Side-chain swaps in a minibinder against MraZ

The target was the transcriptional regulator MraZ from Veillonella.

Target sequence: MMFMGEYSHTIDTKGRLIIPAKLREQLGDSCIMTKSLDNCLAIYTYEVFEAKATQLAAQSNGKASVRGLKRSIFANANELEFDKQGRILVPATLRNYAFLKKEAVVIGAGDHVEIWSREHWDAYSADMDANMEALTENMEGLIF

Starting sequence of the 64-residue minibinder: SFYDELAGLSEKGRKLIKKIYLEAAKIKNVVEAFEKYADEYDKLSKKDQDKIMGLAAMMFMVFN

Modelled complex:
């Protein structure tokens, strides 16, 4: 199962955000929202989240690092329900973490879905384009 | 926020999370990367330790 695409949506005054129907269908009835790197939010299927948690649980609980990681992962996990209109409620703490005001970008990111603020996604995408352009120019110079 | 967490770390804390991040991204194993630097982690303040653990948990979801 692969999540793909980029979709622009707004967050309403109560913190609700539409998840595109194609992505909702793939997520199923139970899914988990967490904080992620780069100040975005991640949404996992229950199956993917459980698989990662099982991978961690296979490590010995004798290590403080394993116990700490388990606590942090589960404490920051938020179970989601879609309403009749295909919206989820993004908790205020998670909205603050991701700098979500009004405009959000929902993307498919392979094995999960991500939610970005419009501003951060545009900046991230612009930086990526600049890096790829610079790399291409360097390779062309080598060919000359 | 992830950026706020980085800014709130001590200099030692920021250096440590960078080492853990680079190792974890390379080997795709946050537990092993964290354990490589466990002695350095243990010497940090409680505040730094809590922030680094939260960042490592996010790294686990991404890299593992």
């Amino acid at each position: 199962m692969m999540f793909m695409g980029e979709y622009s949506h707004t967050i309403d005054t109560k913190g609700r955000l539409i998840i595109p129907a194609k992505l909702r269908e793939q997520l199923g009835d139970s899914c988990i929202m967490t904080k992620s790197l780069d100040n975005c939010l991640a949404i996992y299927t229950y199956e993917v989240f459980e698989a990662k948690a099982t991978q961690l649980a296979a490590q010995s609980n004798g290590k403080a690092s394993v116990r700490g990681l388990k606590r942090s992962i589960f404490a920051n996990a938020n179970e989601l329900e879609f309403d009749k209109q295909g919206r989820i409620l993004v908790p205020a703490t998670l909205r603050n973490y991701a700098f979500l005001k009004k405009e959000a970008v929902v993307i498919g990111a392979g094995d999960h879905v991500e939610i970005w603020s419009r501003e951060h996604w545009d900046a991230y995408s612009a930086d990526m384009d600049a890096n790829m352009e610079a790399l291409t120019e360097n390779m062309e110079g080598l060919i000359f | 926020s992830f950026y706020d967490e980085l800014a709130g770390l001590s200099e030692k804390g920021r250096k440590l999370i960078k080492k853990i991040y680079l190792e974890a991204a390379k080997i795709k194993n946050v537990v092993e990367a964290f354990e490589k630097y466990a002695d350095e982690y243990d010497k940090l303040s409680k505040k730094d330790q809590d922030k680094i653990m939260g960042l490592a948990a996010m790294m686990f979801m991404v890299f593992n």

All structures and binding changes described here are computational predictions rather than experimental observations.

1. The first candidate changed binder Lys18 to Arg in helix 2 and Lys28 to Gly in a loop. Predicted binding was improved over the starting design. Neither position made a persistent contact with the target before or after, so the contacts did not explain the gain, and neither swap could be credited alone. Both were carried forward in the current lead.

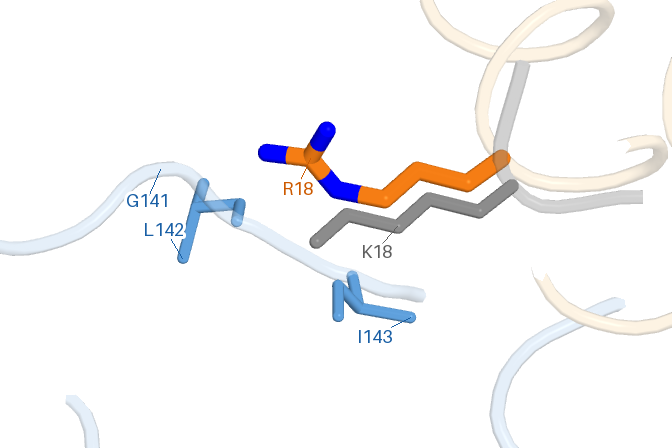
Binder Lys18 to Arg, with the old side chain in gray, the new one in orange, and target Gly141, Leu142 and Ile143 in blue. Only one of the repeated predictions is pictured each time, with dashes for its possible hydrogen bonds; the text counts only contacts that most of the models share.

2. Swapping Phe60 to Thr in binder helix 4 made predicted affinity fall sharply. The phenyl ring had rested against Lys52, Leu56 and Ile73 on the target's helices, whereas threonine reached only Ile73. The binder shifted, gaining a hydrogen bond from its Asn29 to target Gln59 and losing the one from its Glu35 to target Ser65. A small polar side chain probably could not cover this largely nonpolar surface. The current lead was retained.

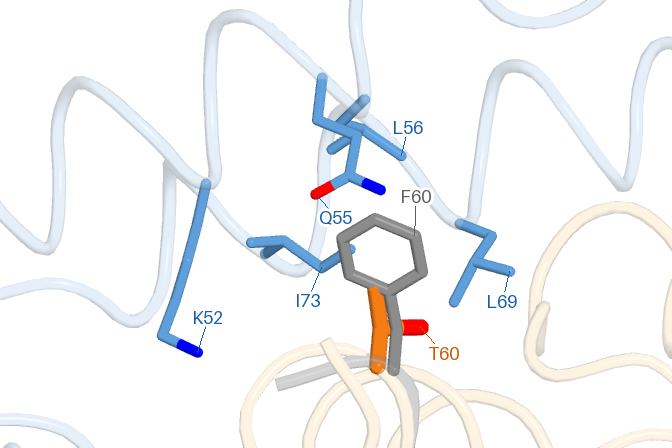
Binder Phe60 to Thr, with target Lys52, Gln55, Leu56, Leu69 and Ile73.

3. With Phe60 to Tyr at the same binder position, predicted binding was essentially unchanged. Tyrosine preserved the packing against target Lys52, Leu56 and Ile73 and added hydrogen bonds to the backbone of Lys52 and Leu56. These bonds may only have repaid the cost of removing water from the hydroxyl group. The swap was not adopted.

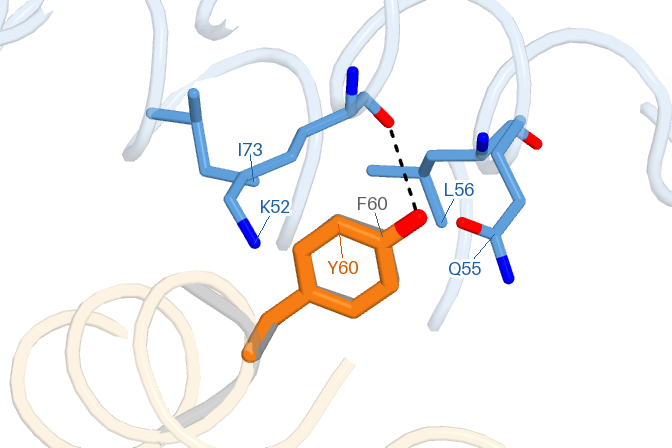
Binder Phe60 to Tyr, with target Lys52, Gln55, Leu56 and Ile73.

4. A candidate combining Arg18 to Tyr in helix 2 with Phe60 to Asn in helix 4 was expected to be a much weaker binder. It could not be placed reliably on the target, so its contacts were unknown. Loss of the ring that had covered target Lys52, Leu56 and Ile73 was a plausible cause, given the threonine result, but the swap at position 18 may also have contributed. Neither was kept.

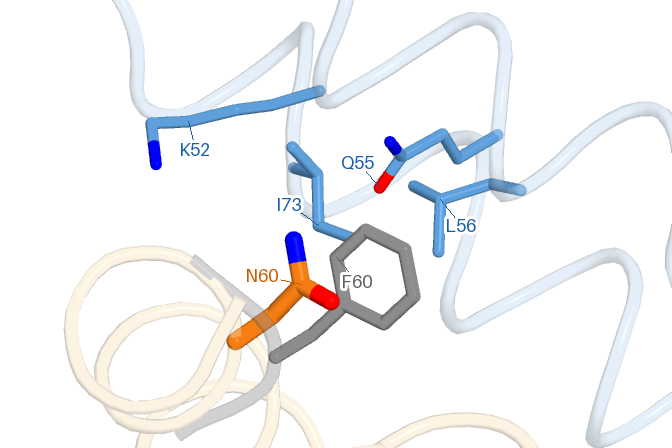
Binder Phe60 to Asn, with target Lys52, Gln55, Leu56 and Ile73.

5. Met53 to Ala and Met61 to Phe, both in binder helix 4, together left predicted binding about the same. Met53 had lain against target Gly68 and Leu69, while alanine only grazed Leu69 and Ser72. Phe61, like the methionine, met target Tyr44, Phe49 and Ile73, and it also reached Thr34 and Asn76. The binder moved, bringing its Phe34 onto target Leu69 and drawing its Met58 away from target Ser36 and Leu37. A loss at one position may have offset a gain at the other, although the swaps were not separated. The current lead stood.

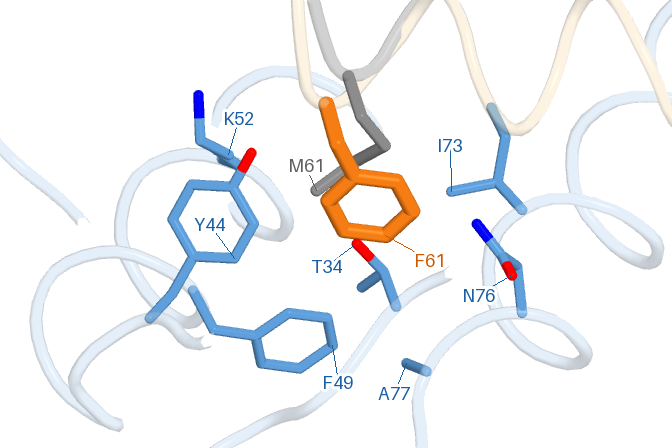
Binder Met61 to Phe, with target residues including Thr34, Tyr44, Phe49, Ile73 and Asn76.

6. Changing Tyr3 to Gln in binder helix 1 had no appreciable effect on predicted affinity. The tyrosine had touched target Asp38 and Asn39, and glutamine found no lasting partner. Packing an aromatic ring against these polar residues apparently contributed little. Tyr3 remained in the current lead.

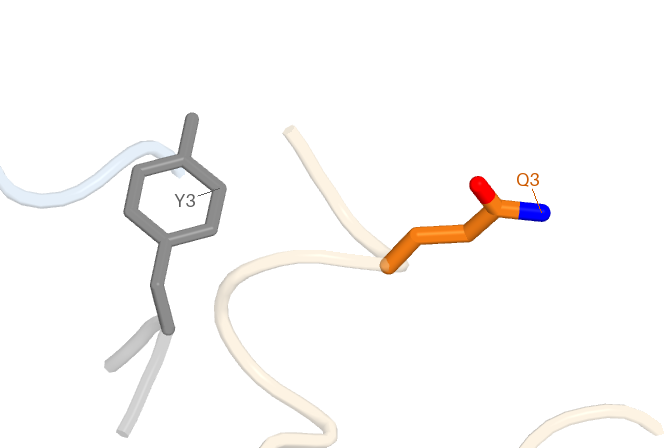
Binder Tyr3 to Gln, with the old binder superimposed on the new pose and no target residue near enough to be drawn.

7. The swap of Phe60 to Trp in binder helix 4 was predicted to stabilize the complex. Tryptophan kept the contacts with target Lys52, Leu56 and Ile73 and extended to Phe49 and Ala53. In helix 3, binder Phe34 gained packing against target Val66 and Leu69. Some interactions disappeared, including the hydrogen bonds from binder Glu35 to target Ser65 and from the binder Met61 backbone to target Lys52. The larger indole ring probably filled the nonpolar site well enough to outweigh these losses. This candidate became the current lead.

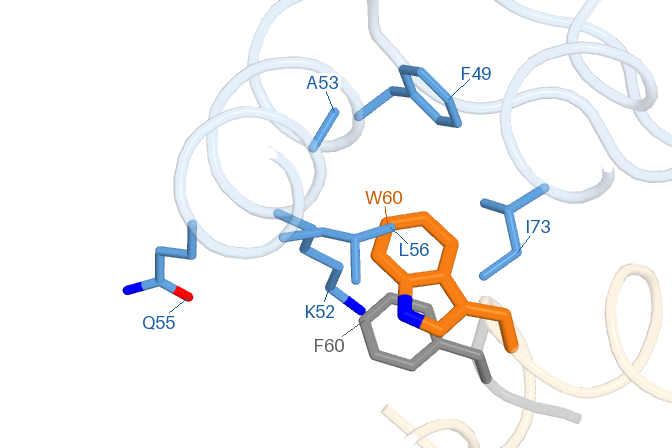
Binder Phe60 to Trp, with target Phe49, Lys52, Ala53, Gln55, Leu56 and Ile73.

8. When Glu5 to Gln was introduced in binder helix 1, predicted affinity rose. Glutamate had made no stable contact, but glutamine formed hydrogen bonds with target Asn39, Tyr97 and the backbone of Leu37. The two side chains are similar in size, but the neutral amide can donate hydrogen bonds as well as accept them, which probably suited this site better than a carboxylate. Target Leu37 also regained contact with binder Met58 and lost it with binder Val62. Gln5 was carried forward.

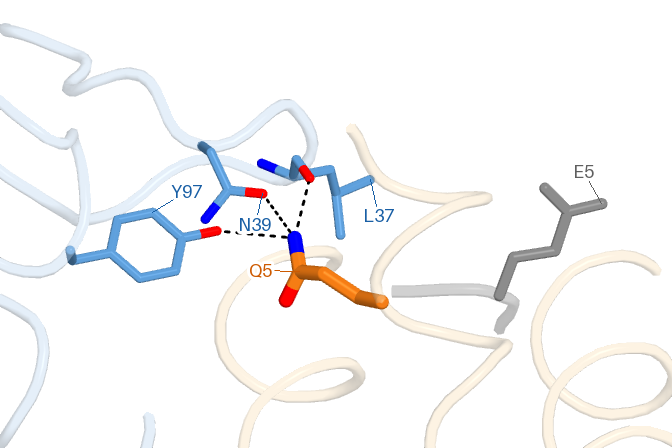
Binder Glu5 to Gln, with the old binder superimposed on the new pose, beside target Leu37, Asn39 and Tyr97.

9. Met53 to Leu was paired with Ala57 to Met in binder helix 4, and predicted binding was greatly reduced. Leucine kept target Gly68 and Leu69 but lost Ser72, which Met53 touched in the current lead. Met57 retained the alanine's contacts with target Ser72 and Ile73 and added Asn76. Despite some new packing elsewhere, binder Gln5 lost its hydrogen bond to the target Leu37 backbone, and binder Asp42 lost its bond to target Ser65. Extra bulk at position 57 or branching at position 53 may have disturbed a close fit. Both swaps were discarded.

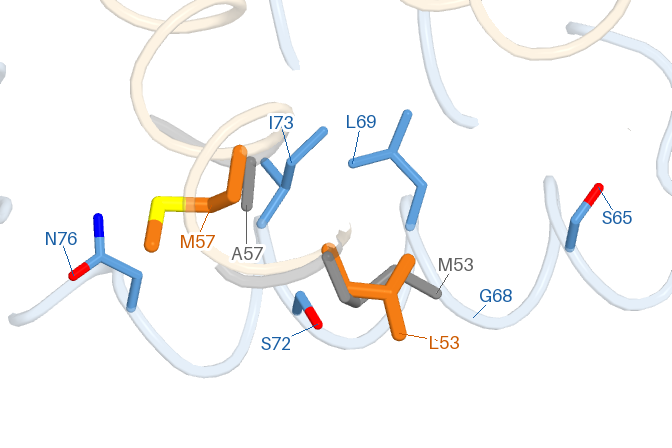
Binder Ala57 to Met and Met53 to Leu, with target Ser65, Gly68, Leu69, Ser72, Ile73 and Asn76.

10. Reverting Trp60 to Phe in helix 4 gave a candidate expected to be a weaker binder. The smaller ring still met target Lys52, Leu56 and Ile73 and picked up Gln55, but no longer reached Phe49 or Ala53. Binder Phe34 also lost target Val66, and the hydrogen bonds of binder Gln5 rearranged. This mirrored candidate 7 and supported the inference that the reach of the indole mattered. Trp60 stayed.

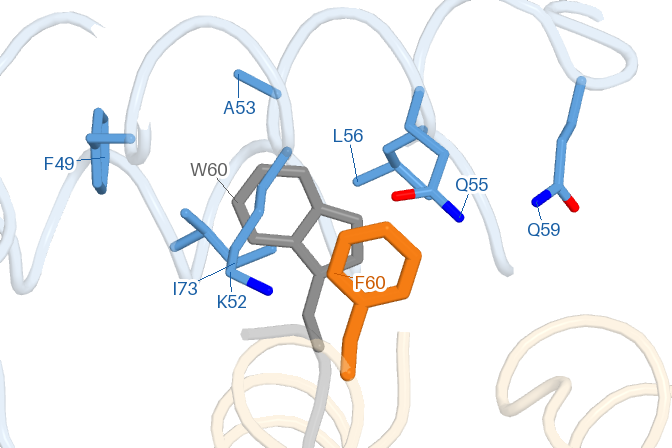
Binder Trp60 to Phe, with target residues including Phe49, Lys52, Ala53, Gln55, Leu56 and Ile73.

11. Met61 to Leu, near the end of binder helix 4, was predicted to destabilize the complex. Leucine kept the methionine's contacts with target Tyr44, Phe49 and Lys52 and added Thr34, so the contacts alone did not account for the result. The flexible, sulfur-containing chain may have fitted against the aromatic rings better than a branched one. The current lead kept Met61.

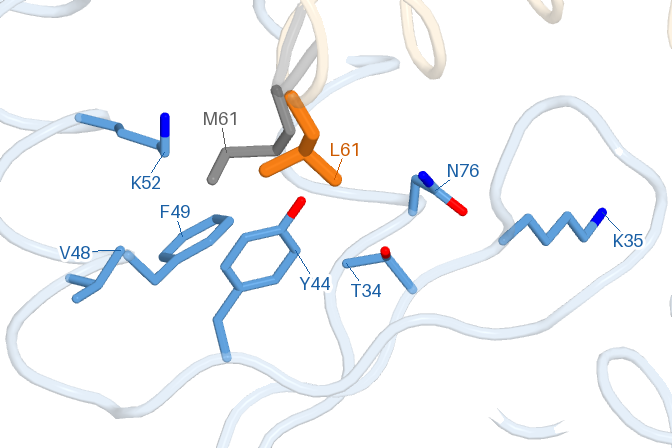
Binder Met61 to Leu, with target residues including Thr34, Tyr44, Phe49 and Lys52.

12. Met53 to Arg was paired with Ala56 to Ser in binder helix 4, and predicted binding was improved. Arginine lay along target Gly68, Leu69 and Ser72 as methionine had, and added a hydrogen bond to Ser72. Serine, like alanine, touched target Leu69. Arginine's long aliphatic stem and polar tip plausibly suited a surface offering both a leucine and a hydroxyl, although the gain could not be assigned to either swap alone. Both entered the current lead.

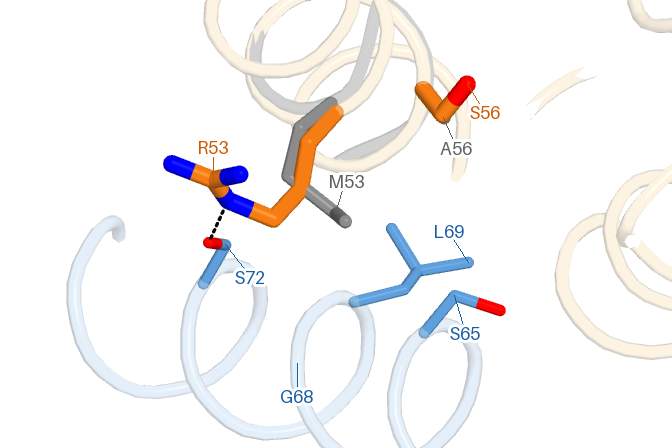
Binder Met53 to Arg and Ala56 to Ser, with target Ser65, Gly68, Leu69 and Ser72.

13. After the single swap of Arg53 to Ala in binder helix 4, predicted affinity fell steeply. Alanine lost the hydrogen bond to target Ser72 and the packing against Gly68, and only brushed Leu69 and Ser72. Because binder Ser56 was still present, this pointed to a substantial role for the arginine side chain. Alanine had been tolerated here in candidate 5, but there it replaced methionine, came with Phe61 and sat in a shifted pose. Arg53 was retained.

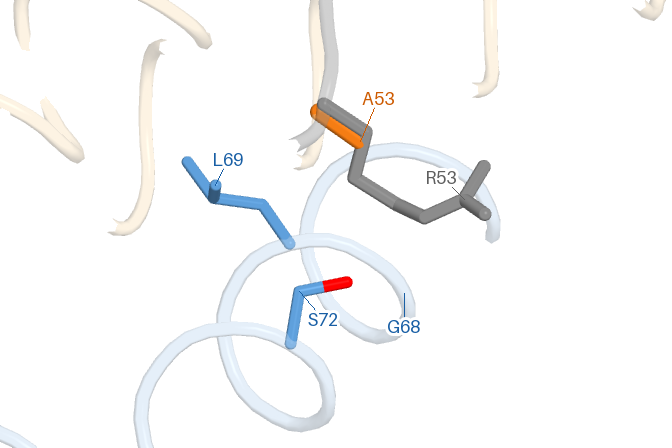
Binder Arg53 to Ala, with target Gly68, Leu69 and Ser72.

14. This candidate carried Glu35 to Arg in helix 3 and Ala57 to Ser in helix 4. Its predicted binding was reduced. Binder residue 35 still touched target Val66, and residue 57 still touched target Ser72 and Ile73, so the contacts offered no clear explanation. A positive charge in the vicinity of target Lys63, or a hydroxyl against nonpolar Ile73, could have been unfavorable. Neither swap was adopted.

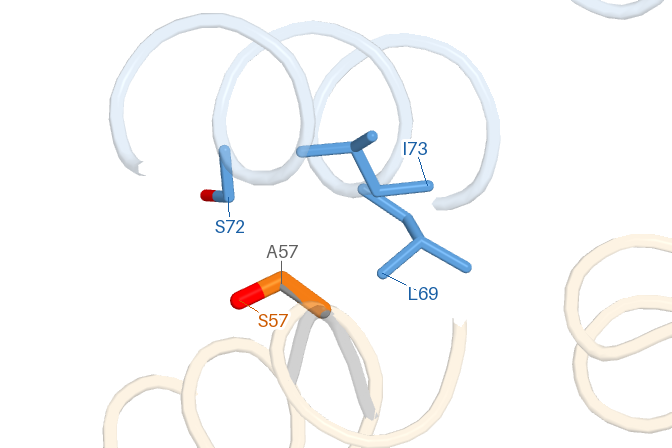
Binder Ala57 to Ser, with target Leu69, Ser72 and Ile73.

15. Arg18 to Val in binder helix 2 and Ser56 to Trp in helix 4 were together predicted to destabilize the complex severely. Valine gained a contact with target Met139 where arginine had no steady partner, and tryptophan added target Ser65 to the existing contact with Leu69. The binder shifted, however, and its Gln5 lost the hydrogen bonds to target Asn39 and the Leu37 backbone. A bulky ring at position 56 may have displaced the binder, though an effect of Val18 could not be excluded. The current lead was kept.

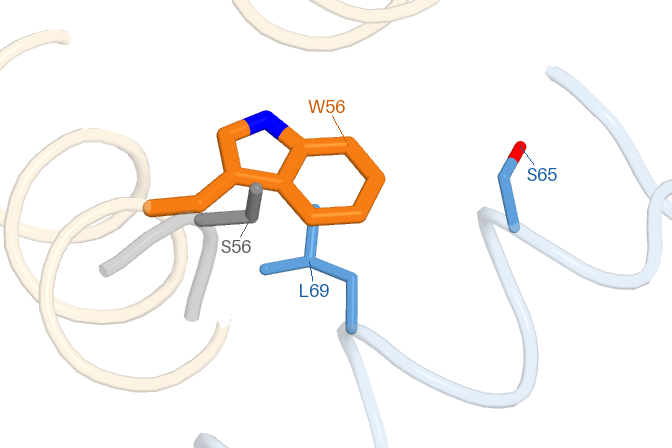
Binder Ser56 to Trp, with target Ser65 and Leu69.

16. With Ile17 to Leu in helix 2 and Tyr41 to Thr in helix 3, the candidate was expected to be a far weaker binder. Position 17 had no persistent target contact in either form, while threonine lost the tyrosine's packing against target Ser65. In the altered pose, binder Glu35 gained a salt bridge to target Lys63 and a hydrogen bond to Ser65. However, binder Phe2 left target Leu37, and binder Gln5 lost its bonds to target Leu37 and Asn39. Either swap may have changed how the binder's own helices fitted together. Both were discarded.

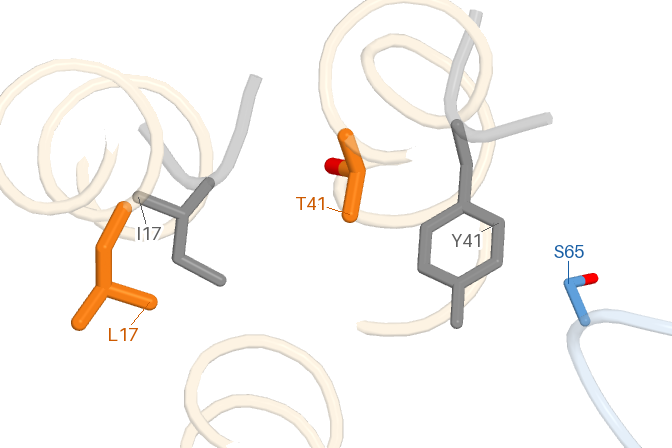
Binder Tyr41 to Thr and Ile17 to Leu, with target Ser65.

The best design overall was candidate 12, which carried Glu5 to Gln, Lys18 to Arg, Lys28 to Gly, Met53 to Arg, Ala56 to Ser and Phe60 to Trp. Its predicted binding was greatly improved over the starting design, and its interface was modelled with confidence.

Final sequence: SFYDQLAGLSEKGRKLIRKIYLEAAKIGNVVEAFEKYADEYDKLSKKDQDKIRGLSAMMWMVFN

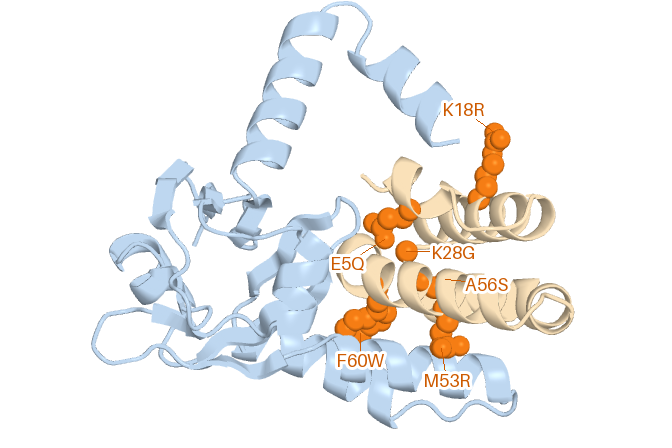
The whole final complex, with the target in pale blue, the binder in pale orange and the side chains that differ from the start as orange spheres.

The predictions favored an interface centered on binder helix 4. Position 60 called for a large aromatic side chain, with tryptophan the best of those tried, spanning target Phe49, Lys52, Ala53, Leu56 and Ile73. Position 53 did best with a long, polar-tipped arginine that covered target Gly68 and Leu69 and bonded to Ser72. Methionine was preferred to leucine at position 61, beside target Tyr44 and Phe49, and the best design kept positions 56 and 57 small. In helix 1, a neutral amide at position 5 was favored for bonding to target Leu37, Asn39 and Tyr97. Binder Phe2, Met58 and Met59 added packing around target Lys35 to Leu37, while binder Phe34, Asp39 and Asp42 engaged the target between Lys63 and Leu69, though none of these was varied.

The predictions argued against a small polar residue at position 60 and against shortening Arg53 to alanine. On the weaker evidence of paired swaps, they also disfavored bulk at positions 56 and 57, Arg35 together with Ser57, and Thr41 together with Leu17. They gave little reward for new contacts gained while established ones, such as the hydrogen bonds of Gln5, were lost.